Designing an antibody against a Flexistipes thioesterase

The surface this antibody Fv covers on 4-hydroxybenzoyl-CoA thioesterase from Flexistipes combines strands bearing hydrophobic side chains with loops rich in lysine and threonine. Every structure here is computed, and every binding outcome is inferred from those structures rather than measured.

Target sequence: MKYRFKEEIKVRFADLDAYGHVNNATFFTYLETARTNTFLSTFNNLMEKGILLIVVKTECSYLKPITLIDRVFVEFGITSKGKTSFVIDYEINNGKSVTFATASTTMVCLDKNSGKTVKVPGELEEYLFD

Starting design: VH: QVQLVQSGAEVKKPGASVKLSCKASGFTLNNYDISWVRQAPGQGLEWMGEIIPEFDLTNYAQKFQGRVTITADTSTSTAYMELSSLRSEDTAVYYCAREDESVKVSSGGRSYYYFDSWGQGTLVTVSS VL: DIQMTQSPSSLSASVGDKVTITCHASQGIGNDLAWYQQKPGKAPKPLIYAASILQSGVPSRFSGGGSGADYTLTISSLQPEDFATYYCQQNEDQPLTFGQGTKVEIK

Backbone model:
Amino acid sequence: MKYRFKEEIKVRFADLDAYGHVNNATFFTYLETARTNTFLSTFNNLMEKGILLIVVKTECSYLKPITLIDRVFVEFGITSKGKTSFVIDYEINNGKSVTFATASTTMVCLDKNSGKTVKVPGELEEYLFD
Amino acid sequence: QVQLVQSGAEVKKPGASVKLSCKASGFTLNNYDISWVRQAPGQGLEWMGEIIPEFDLTNYAQKFQGRVTITADTSTSTAYMELSSLRSEDTAVYYCAREDESVKVSSGGRSYYYFDSWGQGTLVTVSS
Amino acid sequence: DIQMTQSPSSLSASVGDKVTITCHASQGIGNDLAWYQQKPGKAPKPLIYAASILQSGVPSRFSGGGSGADYTLTISSLQPEDFATYYCQQNEDQPLTFGQGTKVEIK
Repeated sequence: MKYRFKEEIKVRFADLDAYGHVNNATFFTYLETARTNTFLSTFNNLMEKGILLIVVKTECSYLKPITLIDRVFVEFGITSKGKTSFVIDYEINNGKSVTFATASTTMVCLDKNSGKTVKVPGELEEYLFD
Repeated sequence: QVQLVQSGAEVKKPGASVKLSCKASGFTLNNYDISWVRQAPGQGLEWMGEIIPEFDLTNYAQKFQGRVTITADTSTSTAYMELSSLRSEDTAVYYCAREDESVKVSSGGRSYYYFDSWGQGTLVTVSS
Repeated sequence: DIQMTQSPSSLSASVGDKVTITCHASQGIGNDLAWYQQKPGKAPKPLIYAASILQSGVPSRFSGGGSGADYTLTISSLQPEDFATYYCQQNEDQPLTFGQGTKVEIK
């Protein structure tokens, strides 16, 4: 596995465009679903401490279309950090040799009350891979 | 060599604005946080605010909120600080400074931050 | 806001003296502390980061110590070029704050 975490995504009929392919914008929903499912308790603990994580940039490179019958997995990990930001890299694949897309999300840590940026909390640093 | 070269001295009247520049060389401006720090004559150092150029995010000290605007132009590798509604107590030397992360040896080690490079300073004098 | 209080505000010393400057933070700052040297008419120069790590090119007579809320800068044997004002600075929380400075003067 290229990245530390892996989540299966269920493709829904409503995800498809007129050509029977998952709409490109829906790929971003798959990224969000995967990271949220994996990090839910960490994100909730941080929110209780008044720390919000916001997306400031997401990009996706579309390599092959996804259809209703495809099995879809999102492999991802926190691959780098700055002072107040961190990057999640993703590969969307079929669990075998087919890669549907690669993606990247940059998130910034904020104090909920002041709206100012804060350092990446230690709870997230434990997930960082080389 | 990492360098920050600031614009020249300014003389202003109360109520005016000033916009200072800070040209970066030897590094990619977009990869570092830039702060502005001032020093009134005979006084200590006072942090005014910062820009995170990668995300175009700014943080200002509460004292300057509403009067200070910090921007960056990555195409010219230049950061700017504009201070409005100038008063005599704004007479100071204004520095831009690059913030860098201290390197940790082990995975999961704590990161520490400091101003590793400073501009030469720009004197702004506010007098009637 | 985290207040940084340096002690002493000034001191007079001779070449060869050991000099210790203290910096007290109003709360713990987790060793996220830097020291700067400033000479008249010049920009501050980084000496120490992470409370105790010397910046590249800084002489070994400079050392930093402490933890929590209390930190020190030590010059083991003062040299003529060390007469300057020294500032501590915390980077734990915004706004970033400096100590008021310690002026080291020749006796």

Numbering runs sequentially along each chain. Binder residues are marked VH or VL, and all others belong to the target. Each mutant is built from, and compared with, the best design so far, called the parent.

1. What happens when VH D33P is paired with VL N91D? Predicted binding is reduced. In the parent, VH Asp33 only grazes Lys83, while VL Asn91 hydrogen-bonds to Lys83 and, through its backbone, to Lys119. Aspartate might seem a natural partner for these lysines, but the mutant cannot be placed reliably, and the proline, which constrains the backbone, may equally be responsible.

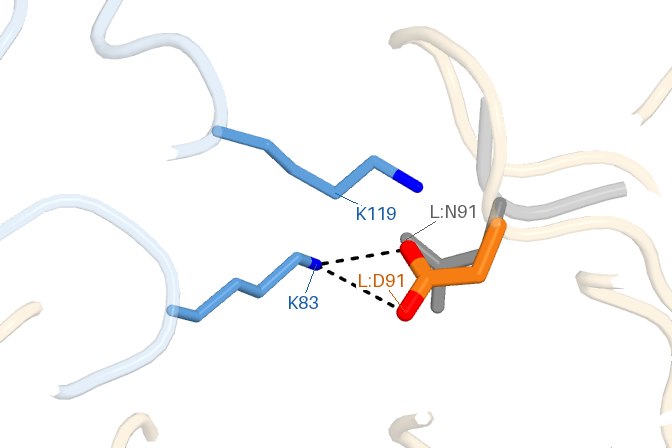
VL N91D is shown with target Lys83 and Lys119, the old side chain in gray, the new in orange and the target's residues in blue. Here and below, any dashes link polar atoms that lie close in one sampled model; a bond that most other predictions lack is treated as absent in the text.

2. How do two tryptophans in CDR-H2, VH F55W and L57W, fare? The mutant scores below the parent. VH Phe55 normally rests against Val56, Ser85, Thr106 and Val108, and VH Leu57 against Val108 and Thr117. No dependable complex emerges, perhaps because this patch cannot fit both large rings.

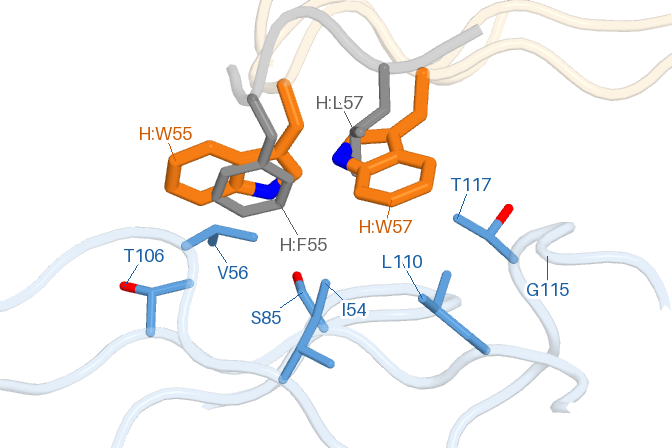
VH F55W and L57W are shown near target Ile54, Val56, Thr106, Leu110 and Thr117.

3. And if VH L57W comes with VH S102R? This is a predicted gain, and the mutant becomes the parent. VH Trp57 gives up Val108, keeps Thr117 and reaches Ile54 and Leu110, hydrophobic partners that suit a broad ring. VH Arg102 brushes Lys81 and Gly82, where serine had no lasting contact. Nearby in CDR-H3, VH Val103 forms a backbone hydrogen bond with Lys81 and VH Val105 meets Ser80. Credit cannot be divided, but the tolerated VH Trp57 casts suspicion on VH F55W in the previous mutant.

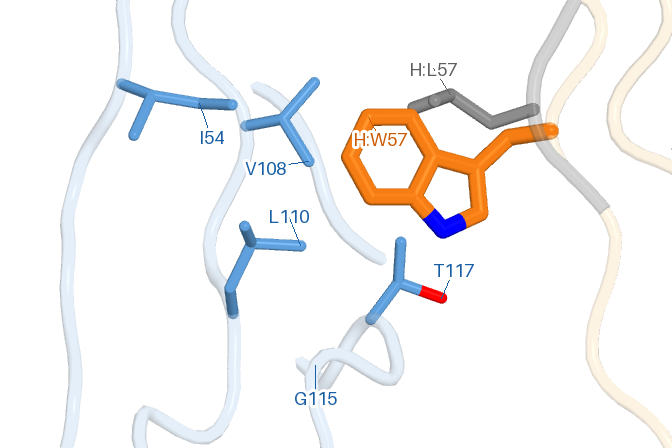
VH L57W is shown with target Ile54, Val108, Leu110 and Thr117.

4. What follows from shrinking two side chains with VH F55I and E101G? The pair is expected to enhance affinity, and both edits are kept. VH Ile55 retains only Val56 and Val108, while VH Gly101 loses the glutamate's hydrogen bonds to the Lys83 backbone. In exchange, VH Trp57 moves from Ile54 to Val108, VH Val105 reaches Ile78, and VL Gln94 hydrogen-bonds to Thr117. Smaller residues may let their neighbours settle more snugly.

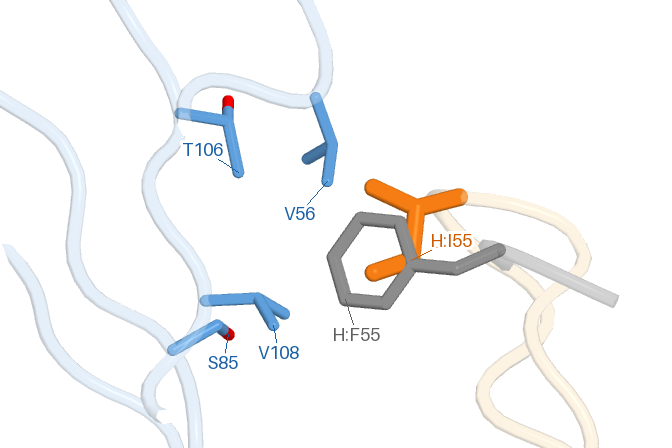
VH F55I is shown with target Val56, Ser85, Thr106 and Val108.

5. What about VL E92I and L96E in CDR-L3? The result is a predicted loss. VL position 92 only skims Lys119 with either side chain. VL Glu96 makes a salt bridge with Lys83, which the leucine hardly reached, but VL Asn91 loses its hydrogen bond to that lysine and VH Val105 leaves Ile78. The new charge pair may not repay what it displaces.

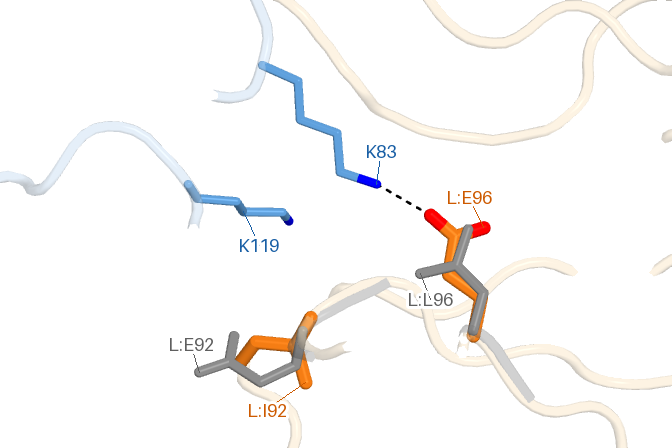
VL L96E and E92I are shown with target Lys83 and Lys119.

6. Where do VH N59D, VH V105H and VL D32E lead? They score below the parent. VH Asp59 still hydrogen-bonds to Thr117, and VL Glu32 preserves the salt bridge with Lys119. VH His105 keeps the backbone bond to Thr79 and adds a bond to the Leu128 backbone, but lacks the valine's close fit against Ile78, Ser80 and Leu128. VH Trp57 also leaves Val108, so poorer nonpolar contact is a plausible cause.

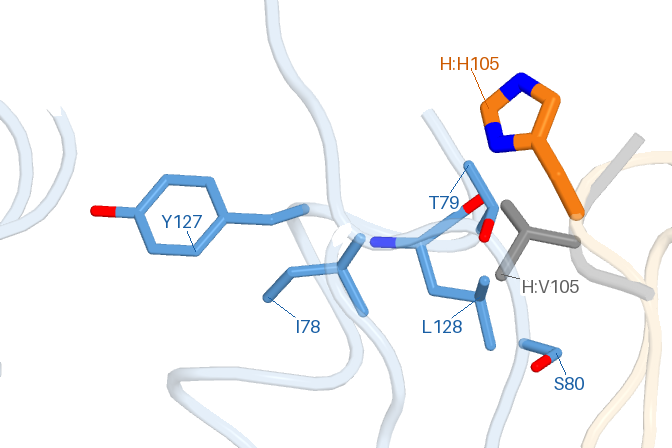
VH V105H is shown with target Ile78, Thr79, Ser80 and Leu128.

7. What is the effect of VH I52N, R102I and Y113Q together? Predicted binding is greatly reduced. In the parent, VH Ile52 is marginal, near Thr84, but VH Arg102 lies along Lys81 and Gly82 and hydrogen-bonds to Ser85, while VH Tyr113 bonds to Lys81 and leans on Lys83. The mutant has no trustworthy placement, possibly because both grips on this loop change at once.

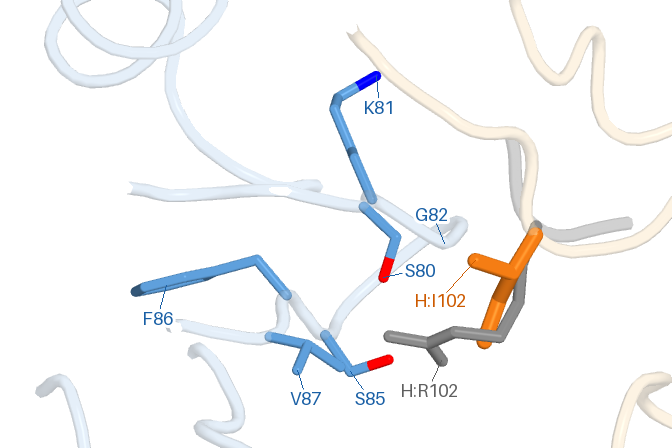
VH R102I is shown with target Lys81, Gly82 and Ser85.

8. How much does it matter to make VH Y113F and VL E92K? These edits are expected to reduce affinity. VH Phe113 rests against Gly82 and Lys83 but has no hydroxyl to bond with Lys81. VL Lys92 stays peripheral, though it brings positive charge near Lys119. VL Asn91 shifts a hydrogen bond from Lys83 to Lys119, and VL Gln94 loses its backbone bond to Lys116. Either edit could be the cause.

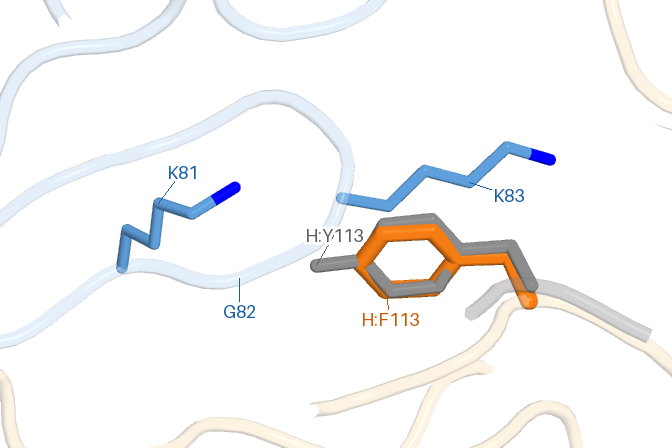
VH Y113F is shown with target Lys81, Gly82 and Lys83.

9. Suppose one tyrosine goes and another arrives, with VH Y113V and VL N91Y? The mutant scores far below the parent. Both original residues engage Lys83, and no credible complex forms once they are replaced. Valine probably cannot cover the lysine's long chain as a ring does, and tyrosine may crowd the asparagine's place.

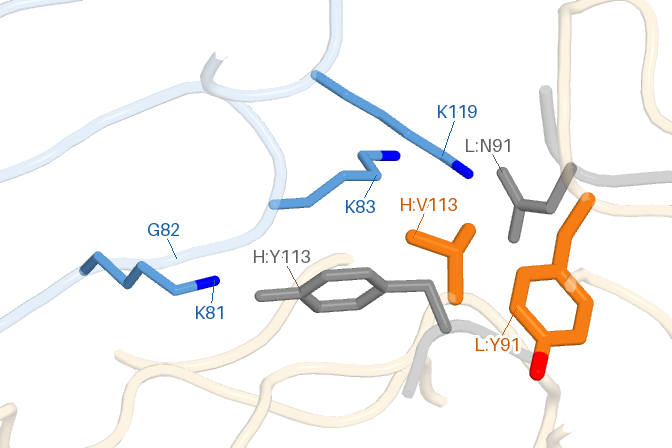
VH Y113V and VL N91Y are shown with target Lys81, Gly82, Lys83 and Lys119.

10. What comes of VH R102S, VH Y113E and VL Q94Y? A large predicted loss follows. The edits remove the arginine and tyrosine from the Lys81 loop, along with the glutamine that bonds to Lys116 and Thr117. The binding mode becomes uncertain, so nothing shows whether the glutamate could pair with a lysine.

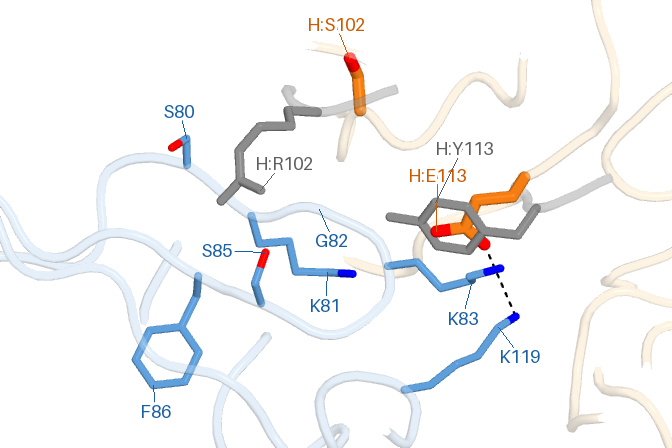
VH Y113E and R102S are shown with target Lys81, Gly82, Lys83, Ser85 and Lys119.

11. How does the design respond to VH N59G, VH V103G and VL D93H? They are expected to reduce affinity sharply. The parent uses VH Asn59 to bond with Thr117, VH Val103 to pair backbones with Lys81, and VL Asp93 for a salt bridge with Lys116. Glycine could keep the backbone bond, but may loosen the loop. With no reliable structure for the mutant, these effects cannot be separated.

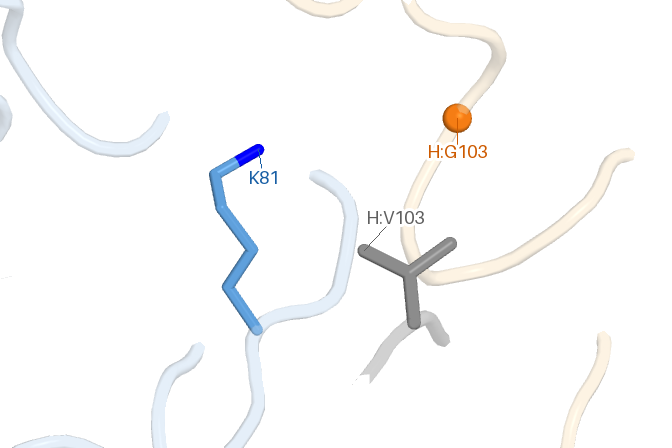
VH V103G is shown with target Lys81, the mutant overlaid on the parent's pose.

12. What if VH I55L accompanies VH G101R? Predicted binding is much reduced. VH Leu55 only brushes Val56 and Val108, which isoleucine contacts firmly. VH Arg101 takes over Gly82 and the Ser85 hydrogen bond, while VH Arg102 loses both, along with Lys81. The new arginine seems to displace its neighbour instead of adding to it.

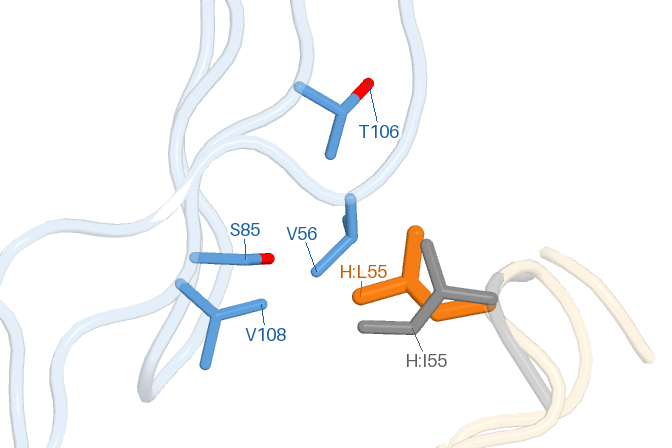
VH I55L is shown with target Val56, Ser85, Thr106 and Val108.

13. Where do two amides, VH N59Q and R102N, leave the design? They score below the parent. VH Gln59 touches Thr117 without the asparagine's hydrogen bond, and VH Asn102, much shorter than arginine, falls out of contact. VH Val105 also loses Ile78, Ser80 and its backbone bond to Thr79, suggesting that the arginine helps hold this stretch of CDR-H3 in place.

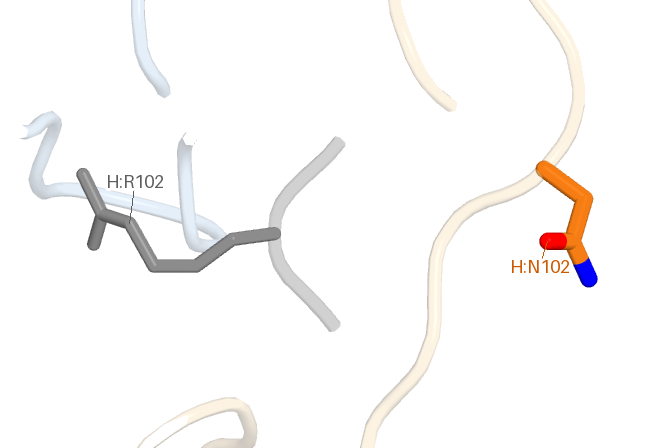
VH R102N is shown with the parent overlaid on the mutant's pose and no target residue near enough to draw.

14. What do VH P53V, VH D100I and VL N31D bring? The mutant scores far above the parent and replaces it. None of these positions makes lasting contact with the target, before or after. Elsewhere, VH Glu50 gains a salt bridge with Lys83, VH Arg102 trades Gly82 and Ser85 for Val87, and VH Val105 leaves Ile78. The edits may act by reshaping the loops, but the contacts do not show which one matters.

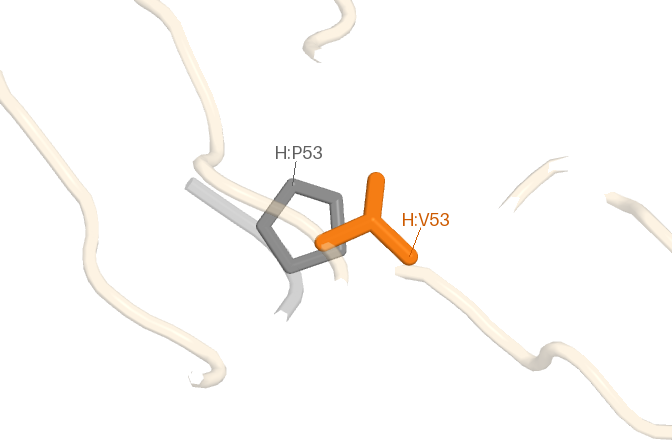
VH P53V is shown with no target residue near enough to draw.

15. What happens with VH R102G and V105T? The outcome is a large predicted loss. In the parent, VH Arg102 bonds to Ser80 and lies against Lys81 and Val87, while VH Val105 pairs with the Thr79 backbone and touches Ser80 and Leu128. Neither replacement stays in contact. The Fv moves, losing the VH Val103 backbone bond and the VH Glu50 salt bridge, which a new bridge from VL Glu92 to Lys119 apparently cannot offset.

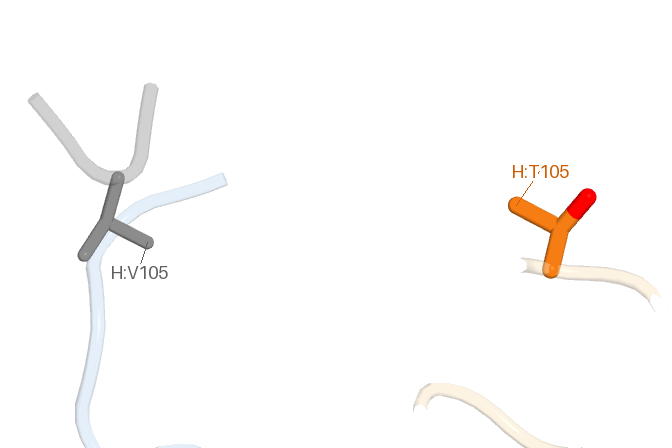
VH V105T is shown with the parent overlaid on the mutant's pose and no target residue near enough to draw.

16. What does restoring three starting residues, through VH I55F, W57L and R102S, do? Predicted binding is greatly reduced. VH Phe55 regains its broad footprint, but VH Leu57 holds only Val108, where tryptophan also spans Val56, Leu110 and Thr117. VH Ser102 merely grazes Gly82 and Lys83. The Fv repositions and loses the backbone bonds to Thr79 and Lys81 and the VH Glu50 salt bridge, so these contacts appear to depend on one another.

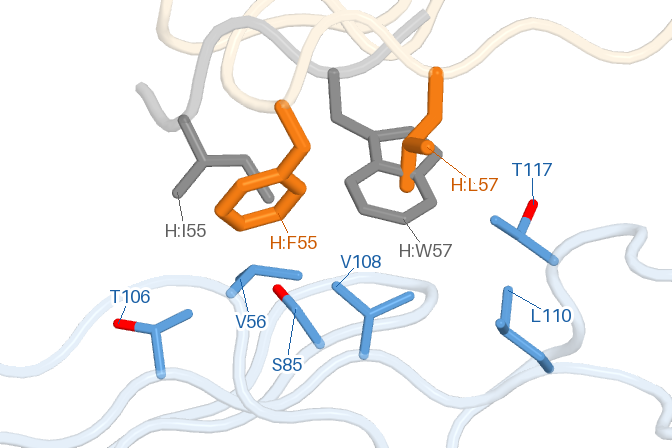
VH I55F and W57L are shown with target Val56, Thr106, Val108, Leu110 and Thr117.

The best design is mutant 14, carrying VH P53V, F55I, L57W, D100I, E101G and S102R with VL N31D. Its interface is modelled with confidence, and its predicted binding is far better than the starting design's.

Final design: VH: QVQLVQSGAEVKKPGASVKLSCKASGFTLNNYDISWVRQAPGQGLEWMGEIIVEIDWTNYAQKFQGRVTITADTSTSTAYMELSSLRSEDTAVYYCAREIGRVKVSSGGRSYYYFDSWGQGTLVTVSS VL: DIQMTQSPSSLSASVGDKVTITCHASQGIGDDLAWYQQKPGKAPKPLIYAASILQSGVPSRFSGGGSGADYTLTISSLQPEDFATYYCQQNEDQPLTFGQGTKVEIK

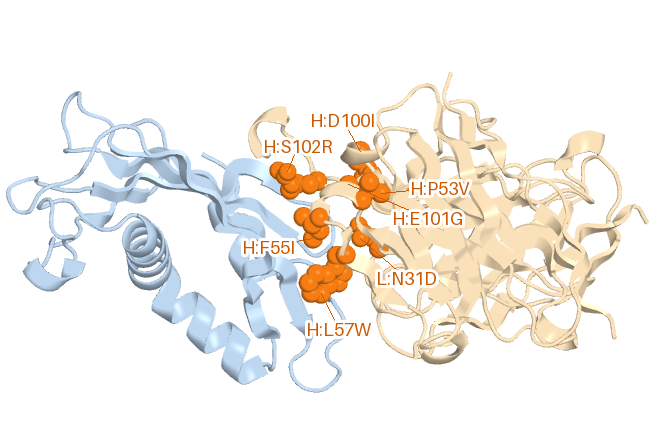
The final complex shows the target in pale blue, the binder in pale orange and side chains changed from the start as orange spheres.

What, then, does this target want? Since edits always come in groups, the preferences are inferences. On the patch formed by Val56, Val108 and Leu110, the predictions favor a broad aromatic ring at VH 57 beside a compact isoleucine at VH 55. Along Thr79 to Lys81, they favor backbone pairing by VH Val103 and Val105, supported by a long arginine at VH 102 and a glycine at VH 101.

Lys83 is best met by VH Tyr113, the acids VH Glu50 and Glu99, and the amide of VL Asn91. VL Asp32 and Asp93 answer Lys119 and Lys116, while VH Asn59 and VL Gln94 hydrogen-bond to Thr117. The predictions disfavor shortening VH 102, replacing VH Tyr113, putting polar side chains at VH 105, and adding bulk or charge that displaces existing contacts.